# Antibody Fv variants against the extended synaptotagmin-3 C2 domain

The target is the C2 domain of extended synaptotagmin-3 from Xenopus tropicalis.

Target sequence: MTGEVEVSVRYASLRRCLVVLINSCRNLIQCSSNGADPYVRIYLLPDRKWSGRKKTSVKRKTLNPQYNERFEFLVSQEEAKKRMLDVAVKNNRGFGSHERKELGKVLVDLSCDDLVKGFTKWF

Starting Fv, with heavy (HC) and light (LC) chains each numbered sequentially: VH: EVQLVQSGAEVKKPGASVKVSCKASGYTLPEDQDHWVRQAPGQGLEWIGGINPNSGKTVYRRKFQGRVTMTADTSTSTVYMELSSLRSEDTAVYYCARVSYFFGRVVWGQGTLVTVSS VL: DVQVTQSPSSLSASVGDRVTITCRSSQSLYNKYDEDFLSWYLHKPGKAPQLLIYEVIVRDSGVPDRFSGSGSGTDFTLTISSLQPEDFATYYCMQASESTLTFGQGTKVEIK

This is the structural model for those sequences.
């Protein structure tokens, strides 16, 4: 069973950007006897290019990482509402490791009525 | 959405202490701060201090340093403000307010009337 | 320490009037997250302060469009384009720093 990730999202009208906060994950799947070394990677779809990729720091030896890491995407509010965030939780593993890499993935729908107000949700 | 519900009105004698609670419903982000603000009759809004409900770190206005203590109980999503050595000038409505820096907003509790009379 | 000075302290106005209130911050409001935490509140006795405007320009949900905010740097303005009977109240600007709140002294808007 995959765990959950807490994501906060809003549109910053004065700065004209989409703001995404990756707060934490909980109850991630154990990848080794030491748990996992999770990080979160984000795309604002349909863009999957390297230049648009965001990722958190790696937290070591935890299934319940705390991040509080903020990311910004330079898009209009109308464009943001047509897109989705691709949020993936990954395990940072050594070269040649057989440990599980993918810990979970969710698509976050941005078509809410009031993106300026924003939301926080566990996925 | 976050809501803040405060404990009920209190009547105290000079020299006593009062402890007001503020219970949050909804989410708390790591950088959120809970603040206490009061308004005495005929006066403006006066900031007392703040606490991060996640870490318990506090900042007090200098005027209240030594008389105020703020604490947080993460298990009940409740913060407390205790004001000691009460005087008649401490009669006011006390508000808790959550500053959500990510969302750029402040959510207010309903207020708690504290009356200090001999 | 950030200080926030509001003017005027009071004003008298009639329904339908355009009202302008100014707020001056002692330093620029940009913080480490590039956020402008200057907000405007309406306050009536016995009620909690009601948020009108946050991030300088953004109306809170349900706030009528007669309320608008503007400004930059250290100078900010709340405008009420056509005053309504329910708008007679005290208005505060507020700056939230990383750990403190600073209120303007308030502007009481009274019926003429």
């Amino acid at each position: 069973m995959t765990g959950e990730v807490e994501v906060s999202v809003r549109y910053a009208s004065l700065r004209r950007c989409l703001v995404v906060l990756i707060n934490s994950c909980r109850n991630l799947i154990q990848c080794s006897s030491n748990g996992a070394d999770p990080y979160v990677r984000i795309y604002l779809l349909p863009d999957r290019k390297w230049s648009g990729r965001k990722k958190t720091s790696v937290k070591r030896k935890t299934l319940n990482p705390q991040y509080n890491e903020r990311f910004e995407f330079l898009v209009s509010q109308e464009e943001a509402k047509k897109r989705m965030l691709d949020v993936a939780v990954k395990n940072n593993r050594g070269f040649g490791s057989h440990e599980r890499k993918e810990l979970g993935k969710v698509l976050v729908d941005l078509s809410c009525d009031d993106l300026v107000k924003g939301f926080t949700k566990w996925f | 959405e976050v809501q803040l519900v405060q404990s009920g009105a209190e009547v105290k004698k000079p020299g006593a202490s009062v402890k007001v609670s503020c219970k949050a419903s909804g989410y708390t982000l790591p950088e959120d701060q809970d603040h206490w603000v009061r308004q005495a009759p005929g006066q403006g809004l006066e900031w007392i201090g703040g606490i991060n409900p996640n870490s318990g770190k506090t900042v007090y206005r200098r005027k209240f340093q030594g008389r105020v203590t703020m604490t947080a109980d993460t298990s009940t999503s409740t913060v407390y403000m205790e004001l000691s050595s009460l005087r008649s000038e401490d009669t006011a409505v006390y508000y808790c307010a959550r500053v959500s820096y990510f969302f750029g907003r402040v959510v207010w509790g309903q207020g708690t009337l504290v009356t200090v009379s001999s | 320490d950030v200080q926030v000075t509001q003017s005027p302290s009071s004003l008298s106005a009639s329904v339908g009037d355009r009202v302008t209130i100014t707020c001056r911050s002692s330093q620029s409001l940009y913080n480490k997250y590039d956020e402008d935490f200057l907000s405007w509140y309406l306050h009536k006795p016995g009620k909690a302060p009601q948020l009108l405007i946050y991030e300088v320009i953004v109306r809170d949900s349900g706030v009528p469009d007669r309320f608008s905010g503007s400004g930059s740097g250290t100078d900010f303005t709340l405008t009420i384009s056509s005053l309504q009977p329910e708008d007679f109240a005290t208005y505060y600007c507020m700056q939230a720093s990383e750990s403190t709140l600073t209120f303007g002294q308030g502007t009481k808007v009274e019926i003429k």

All structures and binding outcomes here are computed predictions, not measurements.

## 1. HC E31T and LC E98K

HC E31, in CDR-H1, only grazes target N68, and LC E98, in CDR-L3, has no lasting contact with the target. For the variant with HC E31T and LC E98K, we'd expect binding to be stronger than the starting design's, and it becomes the baseline.

The new residues touch no more than the old ones, though the salt bridge to target R70 passes from LC E35 to LC D34. The contacts do not clearly explain the gain, and neither edit can be credited alone.

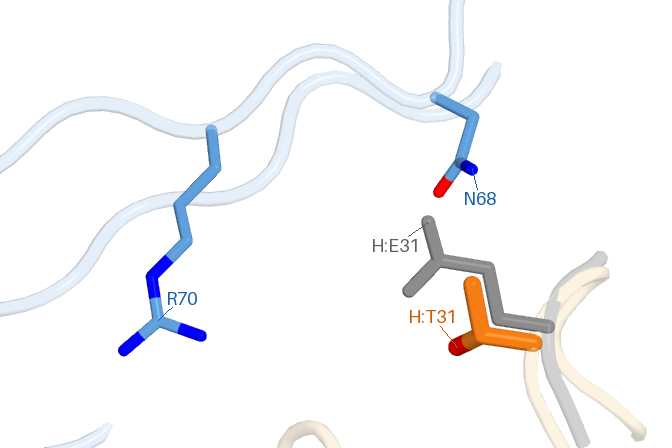
HC E31T near target N68 and R70, with the old side chain gray, the new one orange and target residues blue. The close-ups each come from a single predicted structure, whose polar contacts are dashed; the text counts only contacts that most of the models share.

## 2. HC F103S

HC F103, in CDR-H3, rests its ring against target R10, G118 and F119. Should the binder carry HC F103S, its predicted affinity will fall sharply. The baseline keeps phenylalanine.

Serine makes only a glancing contact with target R10. Nearby, HC F102 loses target V20, and several LC contacts rearrange. A small polar side chain probably cannot cover the surface that the ring buries.

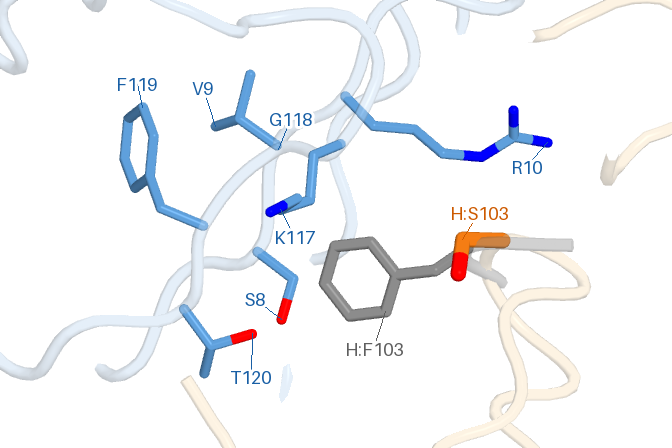
HC F103S with target S8 to R10 and K117 to T120.

## 3. LC I57V

LC I57, in CDR-L2, lies against target loop residues S13 and L14. The predicted effect of LC I57V on binding is to weaken it, so isoleucine stays.

Valine, one carbon smaller, loses target S13 and scarcely reaches L14, while HC F102 loses its contact with target V20. The extra reach of isoleucine appears to matter for hydrophobic packing against this loop.

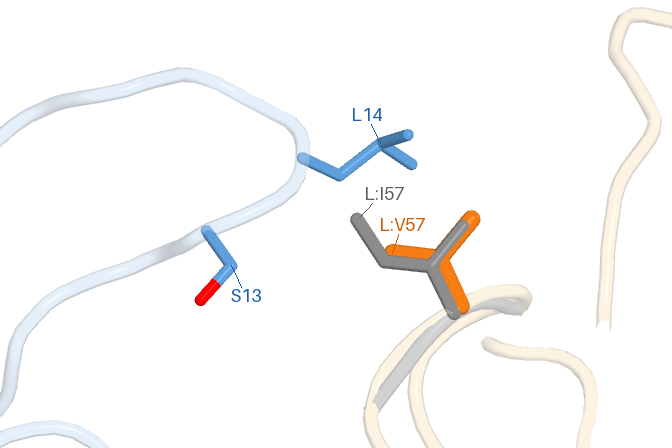
LC I57V beside target S13 and L14.

## 4. HC Y27F

HC Y27, in CDR-H1, sits against target T120. In the model, HC Y27F seems to leave affinity intact, and the baseline is unchanged.

Phenylalanine keeps the contact with target T120 and adds one with E6. The tyrosine hydroxyl evidently contributes little here.

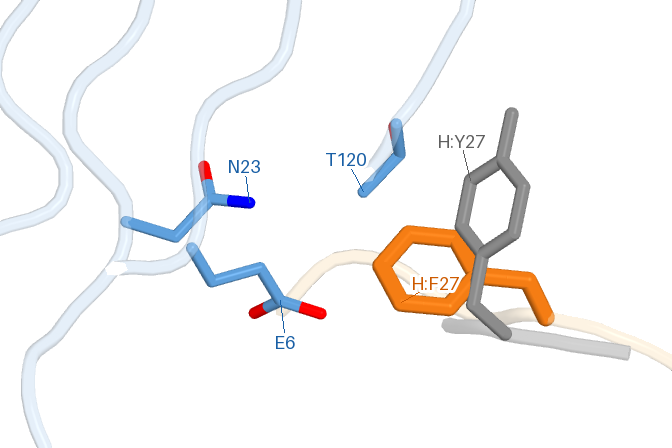
HC Y27F near target E6, N23 and T120.

## 5. HC F103Y

This edit adds a hydroxyl to the CDR-H3 ring that contacts target R10, G118 and F119. When HC F103Y is modeled, the complex is destabilized, and the edit is dropped.

Tyrosine lies against target R10, K117 and G118, and hydrogen bonds to the backbone of target F119 and T120 and to the T120 side chain. LC Y33 gains a backbone hydrogen bond to target R15, but HC F102 loses target V20 and LC D34 loses its salt bridge to target R70. The new bonds may not repay the cost of burying a hydroxyl and shifting the ring.

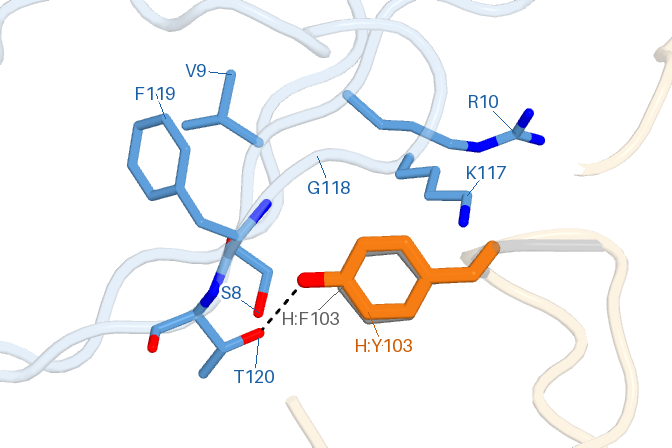
HC F103Y with target S8 to R10 and K117 to T120.

## 6. HC F102Y and HC R105E

Both edits are in CDR-H3. HC F102 spans two target strands, touching S8, V9, R10, V19, V20 and L21, and makes a backbone hydrogen bond to target R10. HC R105 lies against target K117 despite their like charges. For the variant with HC F102Y and HC R105E, we'd expect binding to be much weaker than the baseline's. Neither edit is kept.

The model cannot place this variant reliably, so there are no new contacts to read. A hydroxyl may fit poorly on the largely hydrophobic strand patch, but the charge reversal could also contribute.

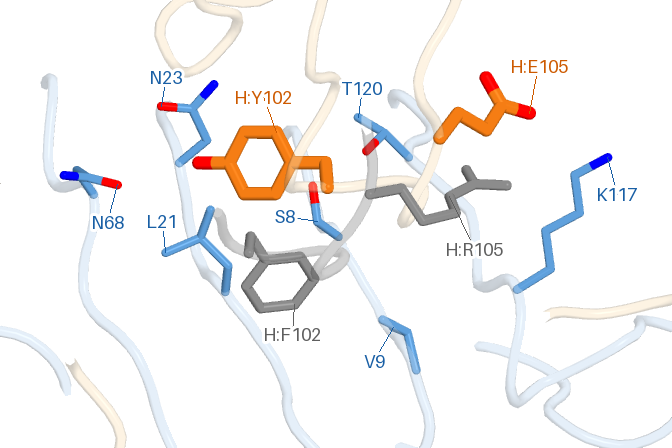
HC F102Y and HC R105E, laid onto the baseline's pose, near target S8, V9, L21 and K117.

## 7. HC T31N

HC T31, in CDR-H1, just brushes target N68. Should the binder carry HC T31N, its computed affinity will hold steady. The baseline retains threonine.

Asparagine makes the same faint contact. The position seems peripheral enough for either small polar residue to serve.

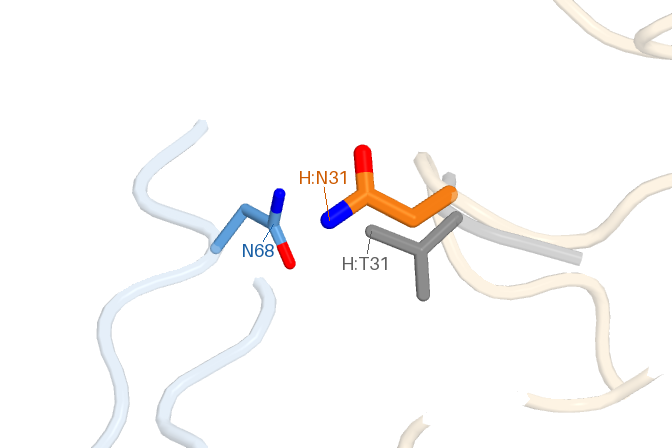
HC T31N beside target N68.

## 8. HC F102L and HC R105Q

HC F102 covers target S8 to R10 and V19 to L21, while HC R105 leans on target K117. The edits make the first aliphatic and the second neutral. What HC F102L and HC R105Q do to predicted binding is weaken it greatly, and both are discarded.

No dependable bound structure emerges. Leucine may lack the broad, flat face needed to span both strands, although its effect cannot be separated from the loss of the arginine.

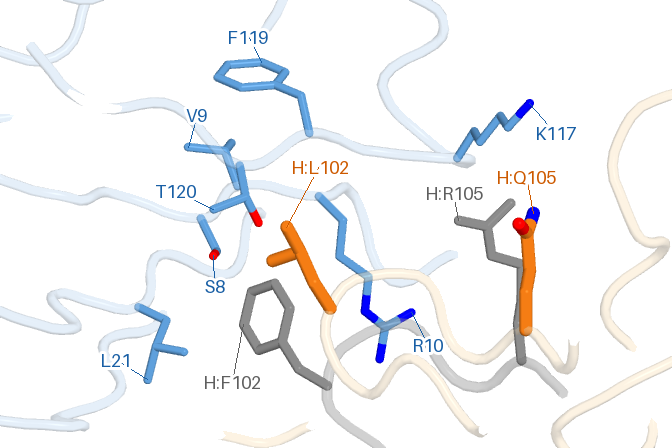
HC F102L and HC R105Q, laid onto the baseline's pose, near target S8 to R10, L21 and K117.

## 9. LC D34G

In the baseline, LC D34 of CDR-L1 lies against target R70 and forms a salt bridge with it. LC D34G seems to enhance modeled affinity, and it joins the baseline.

Glycine only skims target R15, but its neighbors gain contacts. LC E35 now forms salt bridges with both target R10 and R70, and LC Y33 makes a backbone hydrogen bond to target R15. LC I57 loses target S13. Glycine's flexibility, or the removal of a competing carboxylate, may let the loop place its glutamate where it reaches both arginines.

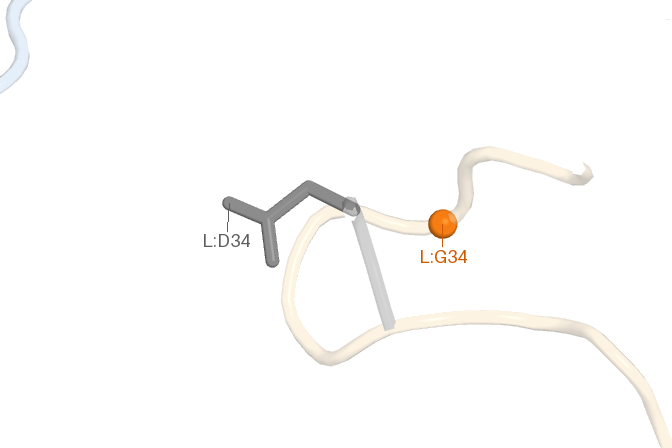
LC D34G, with the old binder laid onto the new pose and no target residue close enough to draw.

## 10. HC T31N

The same CDR-H1 edit is now made on the baseline carrying LC D34G, where HC T31 still only grazes target N68. When HC T31N is modeled, the complex is essentially unaffected, so threonine remains.

Asparagine again hardly reaches target N68. The agreement across two backgrounds suggests that little depends on the choice between these residues.

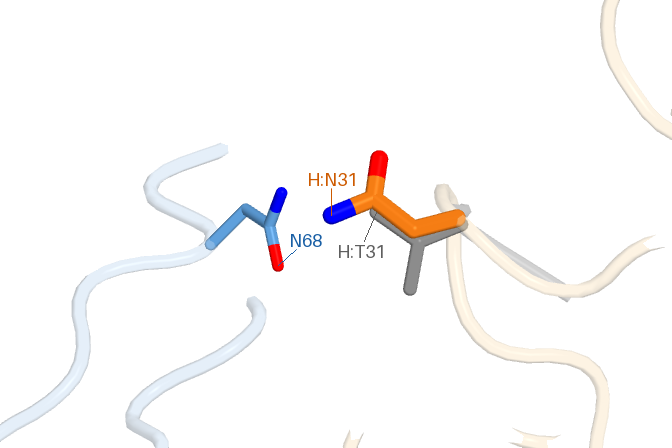
HC T31N next to target N68.

## 11. HC R105E and LC E35W

HC R105, in CDR-H3, rests on target K117 and hydrogen bonds to its backbone. LC E35, in CDR-L1, pairs with target R10 and R70 and touches R15. For the variant with HC R105E and LC E35W, we'd expect binding to be far weaker than the baseline's. Neither edit carries forward.

HC E105 forms a salt bridge with target K117, but HC E1 loses its own to that lysine. LC W35 lies against target R10, with both of the glutamate's salt bridges gone. Target R15 gains a contact with LC Y30 and a salt bridge with LC D36, but loses its hydrogen bond with LC Y33. Removing the acid that serves two arginines is a plausible cause, though this trial isolates neither edit.

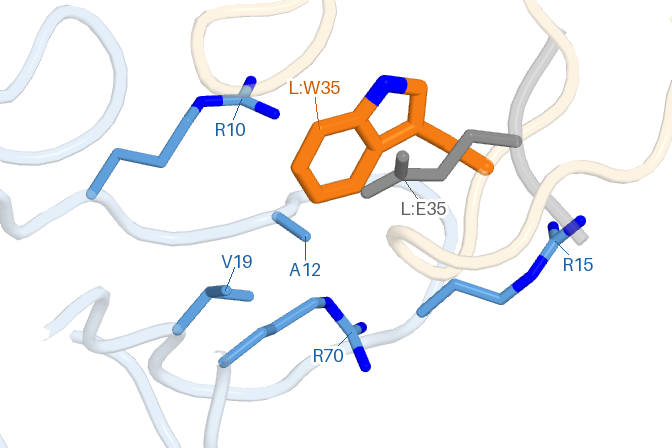
LC E35W among target R10, A12, R15, V19 and R70.

## 12. HC Y27D

This edit replaces the CDR-H1 ring that contacts target T120 with a short acid. Should the binder carry HC Y27D, its predicted affinity will stay about level. The baseline keeps tyrosine.

Aspartate gives up target T120 and sits near the like charge of target E6, so the contacts alone would suggest a penalty. Since phenylalanine is also tolerated, this position probably contributes little.

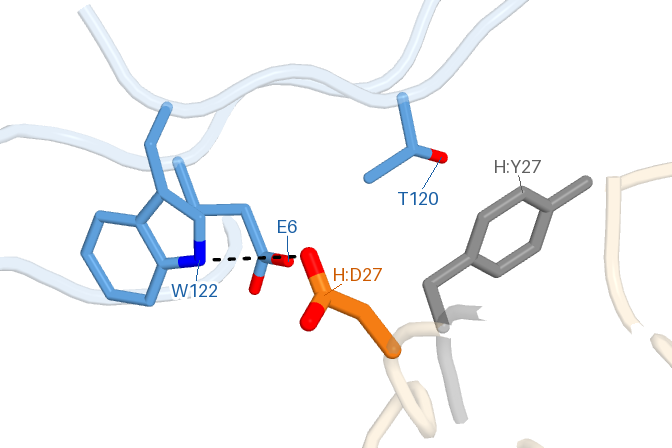
HC Y27D near target E6, T120 and W122.

## 13. HC F103L

HC F103 contacts target R10, G118 and F119, and this edit keeps it hydrophobic while removing the ring. What HC F103L does to computed binding is weaken it severely, so phenylalanine stays.

The variant has no trustworthy placement on the target. Taken with serine and tyrosine, this suggests that the site favors a flat aromatic ring without a polar tip.

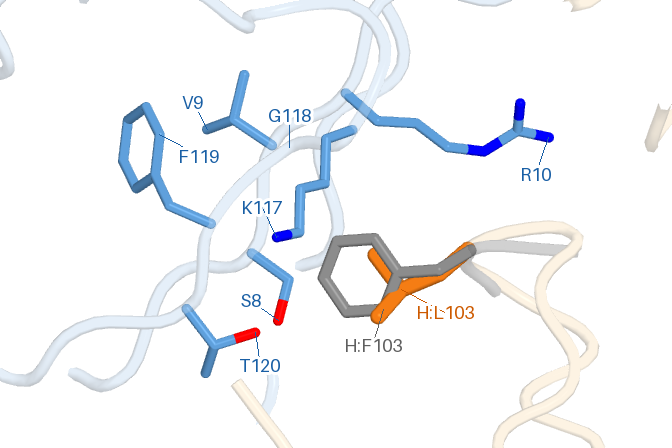
HC F103L with target S8 to R10 and K117 to T120.

## 14. HC G104P

HC G104, in CDR-H3, makes no consistent contact with the target. HC G104P seems to enhance predicted affinity, and it enters the baseline.

Proline rests against target R10, and neighboring HC F103 gains a contact with target S8. Besides adding surface, proline restricts the backbone and may hold the loop in a shape that suits the site.

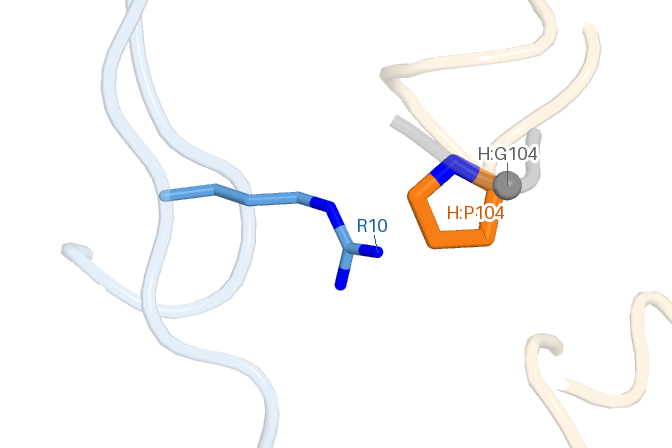
HC G104P beside target R10.

## The final design and what the target favors

The best design carries HC E31T, HC G104P, LC D34G and LC E98K. It is predicted to bind far more strongly than the start, and its interface is modeled with confidence.

Final sequence: VH: EVQLVQSGAEVKKPGASVKVSCKASGYTLPTDQDHWVRQAPGQGLEWIGGINPNSGKTVYRRKFQGRVTMTADTSTSTVYMELSSLRSEDTAVYYCARVSYFFPRVVWGQGTLVTVSS VL: DVQVTQSPSSLSASVGDRVTITCRSSQSLYNKYGEDFLSWYLHKPGKAPQLLIYEVIVRDSGVPDRFSGSGSGTDFTLTISSLQPEDFATYYCMQASKSTLTFGQGTKVEIK

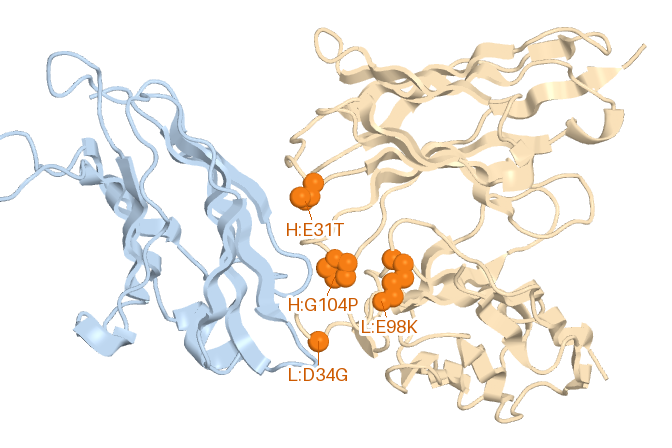
The whole final complex, with the target pale blue, the binder pale orange and side chains that differ from the start as orange spheres.

The predictions favor an aromatic core in CDR-H3, with HC F102 across the target strands, HC F103 against target S8, R10, G118 and F119, and proline at HC 104. Serine, leucine and tyrosine are all disfavored at HC 103. The case for keeping HC F102 and HC R105 is less direct, because they change only in paired edits.

Around this core, the models favor acids placed to meet the target's basic residues: LC E35 with target R10 and R70, helped by glycine rather than aspartate at LC 34. LC E55 and framework residue HC E1 also pair with target R10 and K117 respectively, though neither is varied. Target L14 and V116 meet hydrophobic CDR-L2 side chains, with isoleucine preferred to valine at LC 57.

HC 27 tolerates both replacements tried, and HC 31 takes threonine or asparagine about equally. Overall, the predictions argue against trading the central phenyl rings or the doubly paired glutamate for other residues, even when new hydrogen bonds or salt bridges appear.